Researcher: The target is the plasmid recombination enzyme of Dolosigranulum pigrum, possibly just one domain: MSHSILRVERRKNAMNWHAIEGHVERKTEDYSNKDIDHNRTHLNYDLINNKWPYYFQRIRERIADGYNGKRKIRSDAVRLVDGLVTNDESIFDDKSPEQVKQFFDDSLEFLKEKYGEKNIVYAKVHLDEKTPHMHFGFVPLTKDG

The starting design is a 67-residue minibinder: QRFLTWSEIVEAAESVAARLRRRLEGAPSAIVQAKPDRDGATTVASAPGRPPTPEDLERYRPRPDRQ

In silico complex, binder last:
Amino acid sequence: MSHSILRVERRKNAMNWHAIEGHVERKTEDYSNKDIDHNRTHLNYDLINNKWPYYFQRIRERIADGYNGKRKIRSDAVRLVDGLVTNDESIFDDKSPEQVKQFFDDSLEFLKEKYGEKNIVYAKVHLDEKTPHMHFGFVPLTKDG
Amino acid sequence: QRFLTWSEIVEAAESVAARLRRRLEGAPSAIVQAKPDRDGATTVASAPGRPPTPEDLERYRPRPDRQ
């Protein structure tokens, strides 16, 4: 029937981080995604506030602040997990903006509890496509730093 | 302090998904999609995905044990 969907994906390459930022922040006009309604992009909103504007800075600075191991970080260490929270399209059709906002606020809160608030480097709700969804990303350090 | 393993990341995602199950009226279940890694060649230029299709959901289900 209908499901809430939580996706997680490892993103090893910094070029992926740049591409993710371009998509999540709508920094490029013409991705191949024809489902974007340009008239609705202003409705998208951030759920977190990070002092660094660029995703690569957020990731780098979080690791510099949080990683205190004596060993060198391996070259193949995964530094970003990229994720998505959504539901089947039909579930959102009869929900108020407030109900949608509350769902994503709750979702982020659960993510903060499990992955660590400091480790989450972006969380943005997109309302300019067919189905509301939240993009999020975290540096997969232990949450207690 | 240290990096989480993929197993730890996925286990935490399952815990989050369990809490999502009743947060939106009409969505009684939640599904975790954990994309396999080590495919470094296929996803380098991919943007974050669209909502999953039925085929995506089937792709992530555990396979039966092969004999």
């Amino acid at each position: 029937m209908s499901h809430s969907i939580l996706r997680v994906e490892r993103r090893k390459n910094a070029m992926n981080w740049h591409a993710i930022e371009g998509h999540v922040e709508r920094k490029t006009e013409d991705y191949s995604n024809k489902d974007i309604d340009h008239n609705r992009t202003h409705l998208n909103y951030d759920l977190i506030n990070n002092k660094w504007p660029y995703y690569f800075q957020r990731i780098r600075e979080r690791i510099a602040d949080g990683y205190n191991g004596k060993r060198k970080i391996r070259s193949d260490a995964v530094r970003l997990v990229d994720g998505l929270v959504t539901n089947d399209e039909s579930i959102f059709d009869d929900k108020s903006p407030e109900q949608v906002k509350q769902f994503f606020d709750d979702s982020l809160e659960f993510l903060k509890e499990k992955y660590g608030e400091k480790n989450i480097v972006y969380a943005k709700v997109h309302l300019d496509e067919k189905t509301p969804h939240m993009h999020f990303g975290f540096v997969p350090l232990t949450k207690d730093g | 302090q240290r990096f989480l393993t993929w197993s730890e990341i996925v286990e935490a995602a399952e815990s989050v998904a369990a809490r999502l199950r009743r947060r939106l009226e009409g969505a009684p279940s939640a599904i975790v999609q954990a994309k396999p890694d080590r495919d470094g060649a296929t996803t380098v230029a991919s943007a974050p995905g669209r909502p999953p299709t039925p085929e995506d959901l089937e792709r992530y289900r555990p396979r039966p044990d092969r004999q």

How does it sit?

Modeller: Every structure and binding effect here is computed, with no experimental measurement behind it. The binder's opening loop follows target residues P140 to T142. Its first helix lays V16 and L20 against the target's helical face around F110, and its first strand pairs with the target's strand from S4 to V8.

Researcher: The first trial is D to L at position 37, where the binder's first strand forms a salt bridge with target R10. Tell me if this compromises predicted binding.

Modeller: It doesn't; it strengthens it, and becomes the running best. L37 lies against target R10 and K12, while binder R38 gains a salt bridge with target E9. Leucine may suit the hydrocarbon stems of those long, basic side chains.

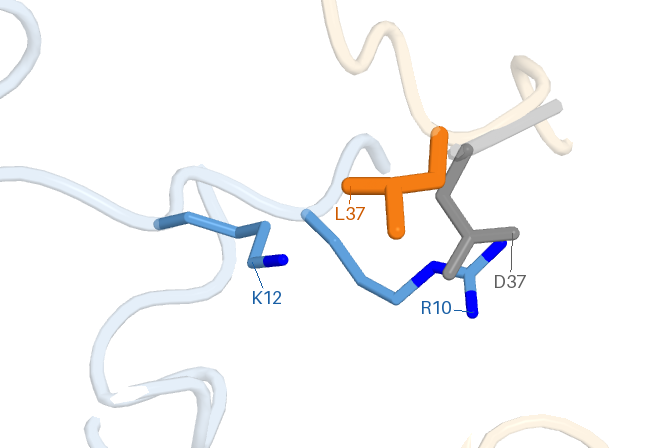
D to L at position 37 beside target R10 and K12, with the old side chain gray, the new one orange and target residues blue. Each close-up shows one of several predicted models, with close polar atoms joined by dashes; the text goes by what most predictions agree on, which may be fewer bonds.

Researcher: Binder L20, in the first helix, contacts target F103, S107 and F110. Does L to I at position 20 compromise binding relative to the running best?

Modeller: Yes, the prediction is weaker. I20 keeps those partners and adds target V85, but binder S15 loses its hydrogen bond to target K114. Isoleucine branches close to the backbone and may seat the helix differently in this pose.

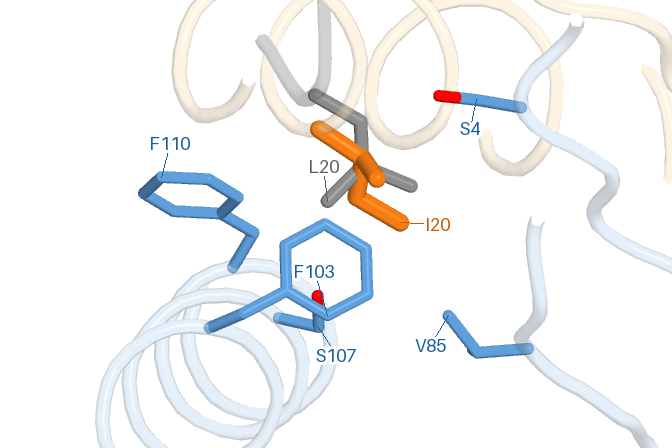
L to I at position 20, with target S4, V85, F103, S107 and F110.

Researcher: In the binder's second strand, T42 has no steady contact and S46 has a backbone hydrogen bond to target R11. Classify the effect of T to V at position 42 with S to A at position 46 as increased, decreased or unchanged binding.

Modeller: Increased, by prediction, and both are carried forward. The pose shifts, and V42 and A46 pair backbone to backbone with target V8 and S4. The second strand now runs along the target's strand, which probably helps, though neither substitution can be credited alone.

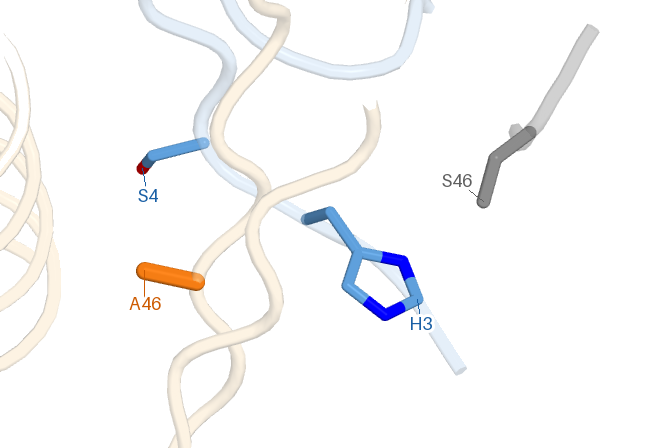
S to A at position 46 near target H3 and S4, with the old binder laid onto the new pose.

Researcher: Binder V42 pairs with target V8, and binder A47 touches target M1 and H3. True or false: V to T at position 42 with A to L at position 47 strengthens binding.

Modeller: False; predicted binding gets much weaker. The pose moves and neither new residue holds a steady contact. The strand pairing seems disrupted, by either change or both.

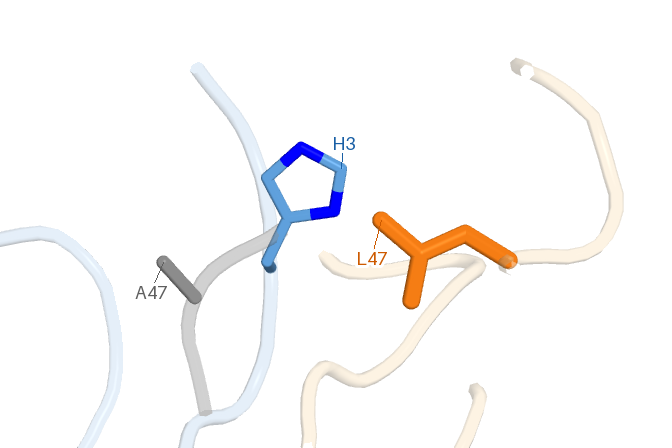
A to L at position 47 near target H3, with the old binder overlaid on the new pose.

Researcher: Binder R2, in the opening loop, rests on target T142 and pairs with its backbone. Is my colleague right that R to K at position 2 binds more poorly than the running best?

Modeller: No, predicted binding is comparable, so R2 stays. K2 keeps the backbone pairing, which probably depends little on which basic side chain is present.

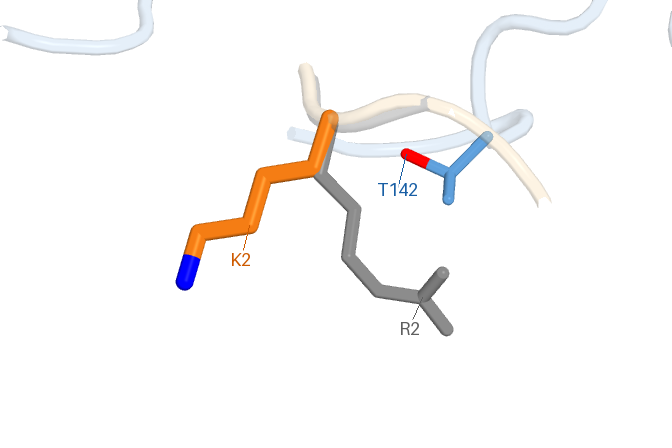
R to K at position 2, beside target T142.

Researcher: Next come R to E at position 21, V to I at position 44 and D to E at position 56. Binder R21, in the first helix, hydrogen-bonds to target S2's backbone and touches target S4. Binder V44 pairs with target L6, while D56 in the binder's second helix has no steady partner. Tell me if these compromise binding.

Modeller: They don't; predicted binding strengthens, making this the running best. E21 hydrogen-bonds to target S2 and S4, I44 adds packing against target L6, and E56 grazes target M1. A carboxylate suits serine hydroxyls and isoleucine offers more nonpolar surface, but their contributions can't be separated.

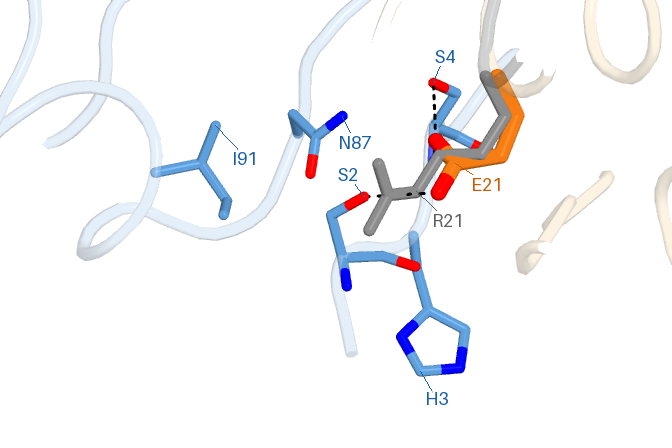
R to E at position 21, with target S2, H3, S4, N87 and I91.

Researcher: Binder P48 ends the second strand against target M1, and binder R59, in the second helix, lacks a steady contact. Does P to R at position 48 with R to D at position 59 compromise binding?

Modeller: Yes, it is predicted to, and both are dropped. D59 gains a salt bridge with target R7, but R48 only brushes target S2, and binder L20 loses target F103 and D106. The lost packing may outweigh the new charge pair.

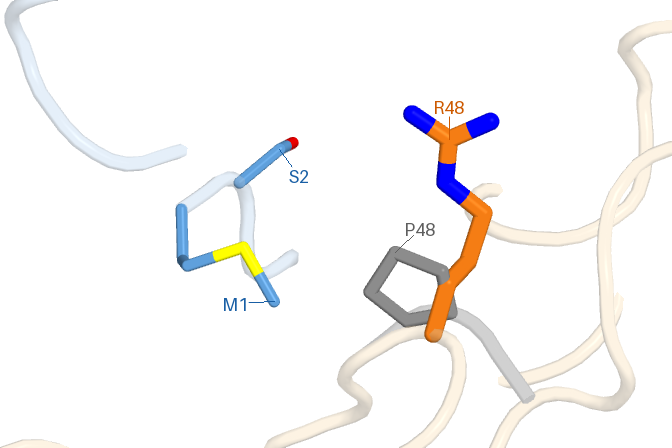
P to R at position 48, near target M1 and S2.

Researcher: Binder W6, early in the first helix, lies against target V8 and R10. Classify the effect on binding of W to E at position 6.

Modeller: Decreased, sharply, in the prediction. E6 forms a salt bridge with target R10 but gives up target V8, and the pose shifts. A charge pair apparently can't replace the broad ring's coverage of a valine and an arginine stem.

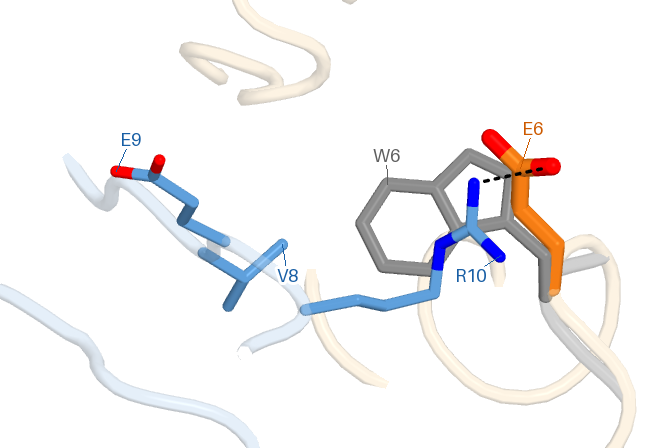
W to E at position 6, with target V8, E9 and R10.

Researcher: Binder G40, in the turn between the strands, pairs with target R10's backbone; loop residue P52 has no steady partner. True or false: G to A at position 40 with P to E at position 52 strengthens binding.

Modeller: False; modelled binding falls a long way. The pose changes, A40 loses the pairing and merely skims target N16, and E52 finds no partner. The turn may need glycine's backbone freedom, though losing the proline could also matter.

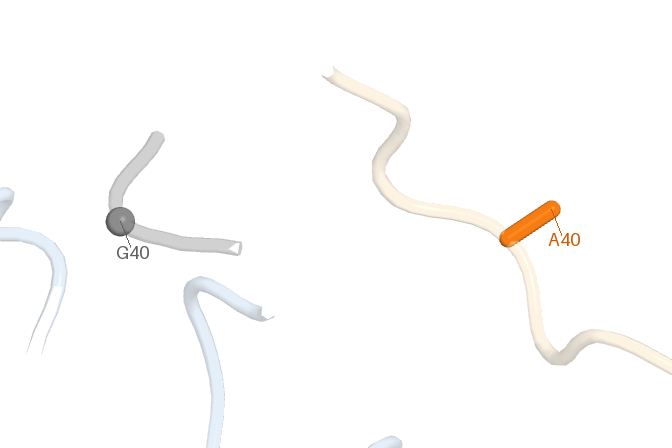
G to A at position 40, with the old binder laid onto the new pose and no target residue near enough to draw.

Researcher: Binder L20 now touches target S4, F103, D106, S107 and F110. My colleague thinks L to F at position 20 binds more poorly than the running best. Your opinion?

Modeller: The prediction backs your colleague, by a wide margin. F20 reaches target L6 and V85 but loses F103 and D106, and binder V16 comes off target F110. The ring is probably too bulky for the helix to sit as before.

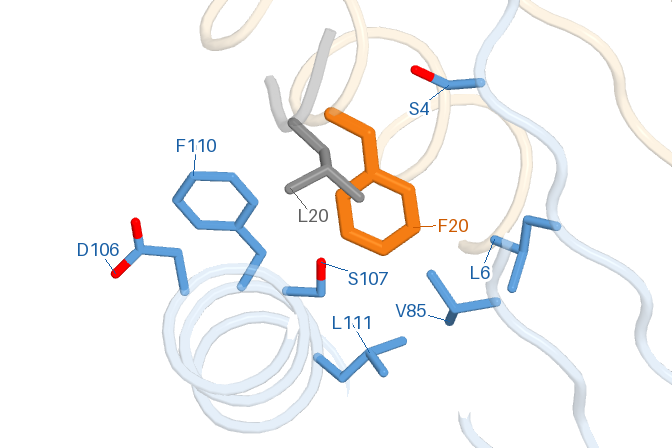
L to F at position 20, among target S4, L6, V85, D106, S107, F110 and L111.

Researcher: Take F to Y at position 3, R to D at position 23 and A to E at position 47. Binder F3 sits among target Y67, I73, P140 and L141. Binder R23, in the first helix, contacts target F110 and forms a salt bridge with target D106, while binder A47 grazes target S2 and H3. Tell me if these compromise binding.

Modeller: Yes, predicted binding is compromised. E47 hydrogen-bonds to target H3, but Y3 loses target Y67 and I73, and D23 loses the salt bridge. A hydroxyl in a nonpolar patch and an acid near target D106 are both plausible costs.

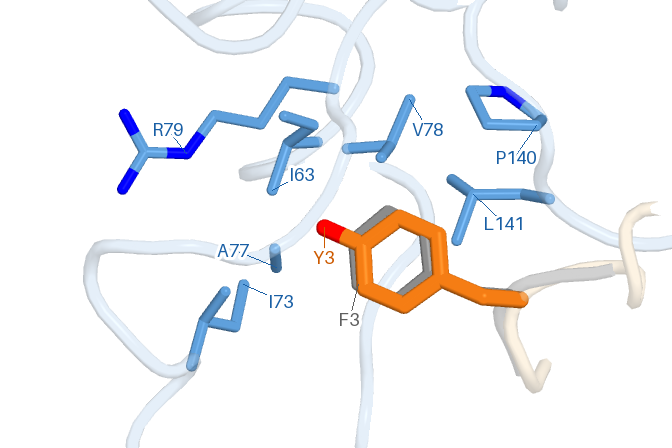
F to Y at position 3, with target I63, I73, A77, V78, R79, P140 and L141.

Researcher: Binder L20 lies against the target's helix, L37 against target R7 and I44 against target L6. Do L to I at position 20, L to I at position 37 and I to V at position 44 compromise binding?

Modeller: No, the prediction matches the running best, which stays. I20 keeps its partners except target D106, I37 still touches target R7, and V44 keeps the backbone pairing without the packing. Isoleucine at 20 was unfavorable earlier, so its effect seems to depend on the surroundings.

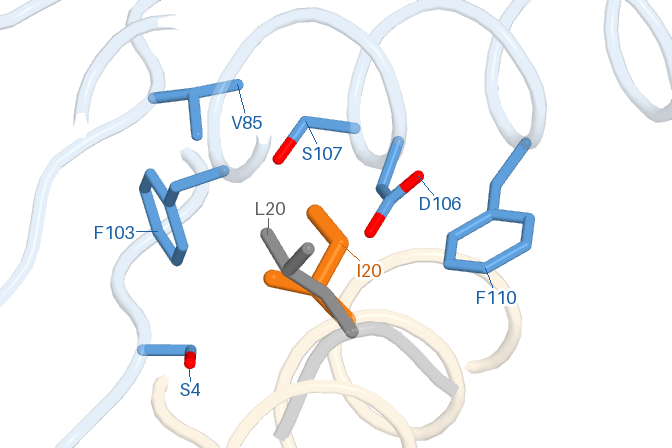
L to I at position 20, with target S4, V85, F103, D106, S107 and F110.

Researcher: In the binder's second helix, E56 only skims target M1 and Y60 has no steady contact. Classify the effect on binding of E to N at position 56 with Y to D at position 60.

Modeller: Essentially unchanged, as computed, and neither is kept. Neither new residue engages the target steadily, suggesting these positions contribute little directly.

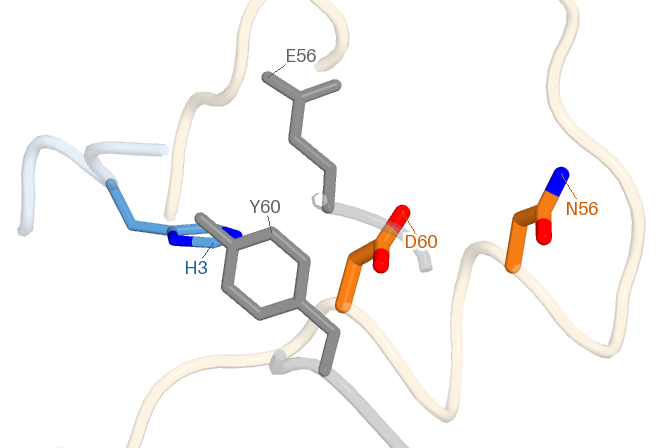
Y to D at position 60 and E to N at position 56, with target H3 and the old binder overlaid on the new pose.

Researcher: Binder E21 hydrogen-bonds to target S2 and S4, R23 pairs with target D106, and second-strand A41 touches target E9. True or false: E to Q at position 21, R to Y at position 23 and A to G at position 41 together strengthen binding.

Modeller: False; predicted binding is far weaker. Q21 still hydrogen-bonds to both serines and Y23 to target D106, but the salt bridge is gone, G41 barely reaches the target, and binder L20 loses several partners. Lost charges or a more flexible strand could be responsible.

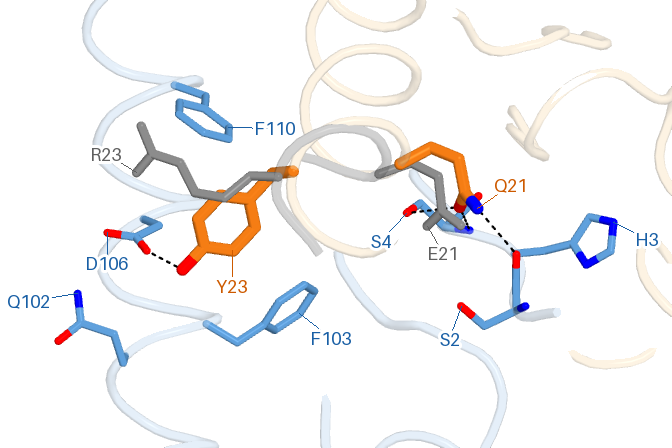
E to Q at position 21 and R to Y at position 23, with target S2, H3, S4, Q102, F103, D106 and F110.

Researcher: Binder R23 contacts target D106 and F110, and binder I44 both pairs with and leans on target L6. Is my colleague right that R to K at position 23 with I to D at position 44 binds more poorly?

Modeller: Yes, much more poorly in the prediction. The pose shifts, K23 touches target F103 without a salt bridge, and D44 has no steady contact. Aspartate suits neither a strand nor a leucine neighbor, though the lysine may share the blame.

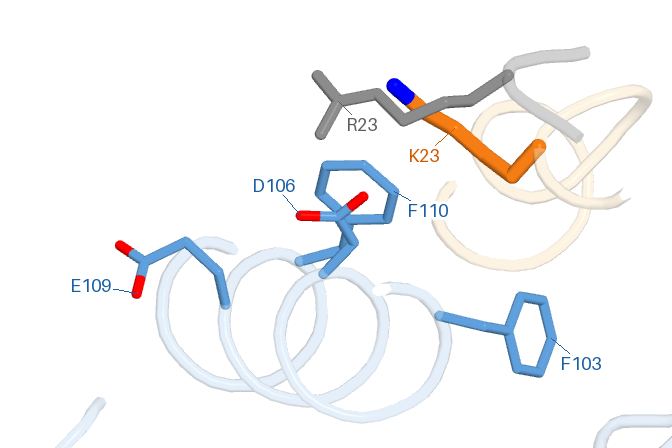
R to K at position 23, with target F103, D106, E109 and F110.

Researcher: Binder R38, in the first strand, forms a salt bridge with target E9, close to the like charge of target R11. Binder Y60 has no steady partner. Tell me if R to V at position 38 with Y to M at position 60 compromises binding.

Modeller: Yes, predicted binding suffers. Neither new residue makes steady contact. Since position 60 tolerated an earlier change, the lost salt bridge is the likelier cause.

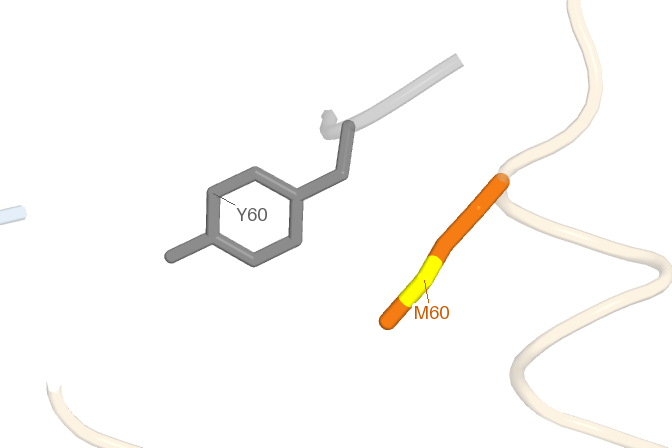
Y to M at position 60, with the old binder laid onto the new pose and no target residue within drawing range.

Researcher: Binder A41 rests against target E9. Does A to V at position 41 compromise binding relative to the running best?

Modeller: No, the prediction is about level, so A41 stays. V41 adds target R7, but binder A13 and A17 lose target V8 and L6, respectively, which may offset the gain.

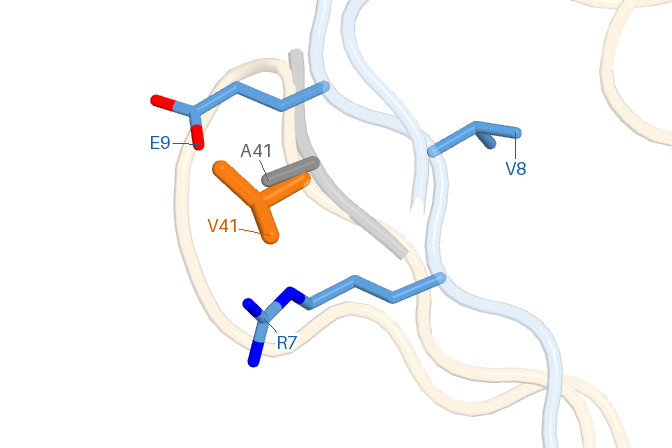
A to V at position 41, beside target R7, V8 and E9.

Researcher: Which design is best overall?

Modeller: The one carrying E21, L37, V42, I44, A46 and E56. It is predicted to bind far better than the start, with a confidently modelled interface: QRFLTWSEIVEAAESVAARLERRLEGAPSAIVQAKPLRDGAVTIAAAPGRPPTPEELERYRPRPDRQ

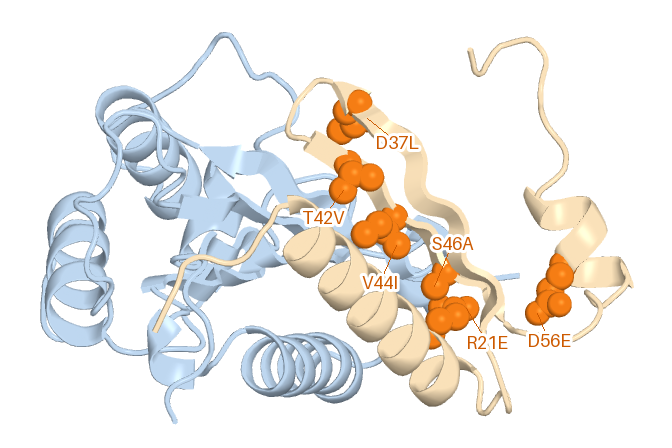
The final complex, with the target pale blue, the binder pale orange and side chains that differ from the start as orange spheres.

Researcher: What does this target want from a binder?

Modeller: The predictions favor backbone pairing along the target's strand from S4 to R10, supplied by binder G40, V42, I44 and A46: glycine in the turn, then small or branched nonpolar side chains. The binder's opening loop pairs with target P140 and T142 and places F3 in a nonpolar patch.

Along the binder's first helix, they favor a broad aromatic at 6 over target V8 and R10, and medium aliphatic residues at 16 and 20 against target F110. Around that core, binder E21 meets target S2 and S4, R23 meets target D106, and R38 meets target E9. Leucine suits binder position 37, beside an arginine stem.

The clearest things to avoid are glutamate at 6 and phenylalanine at 20, each predicted to be very costly alone. Polar residues at 42 or 44, and replacements for G40 or R23, also look risky, though that evidence comes from combined substitutions.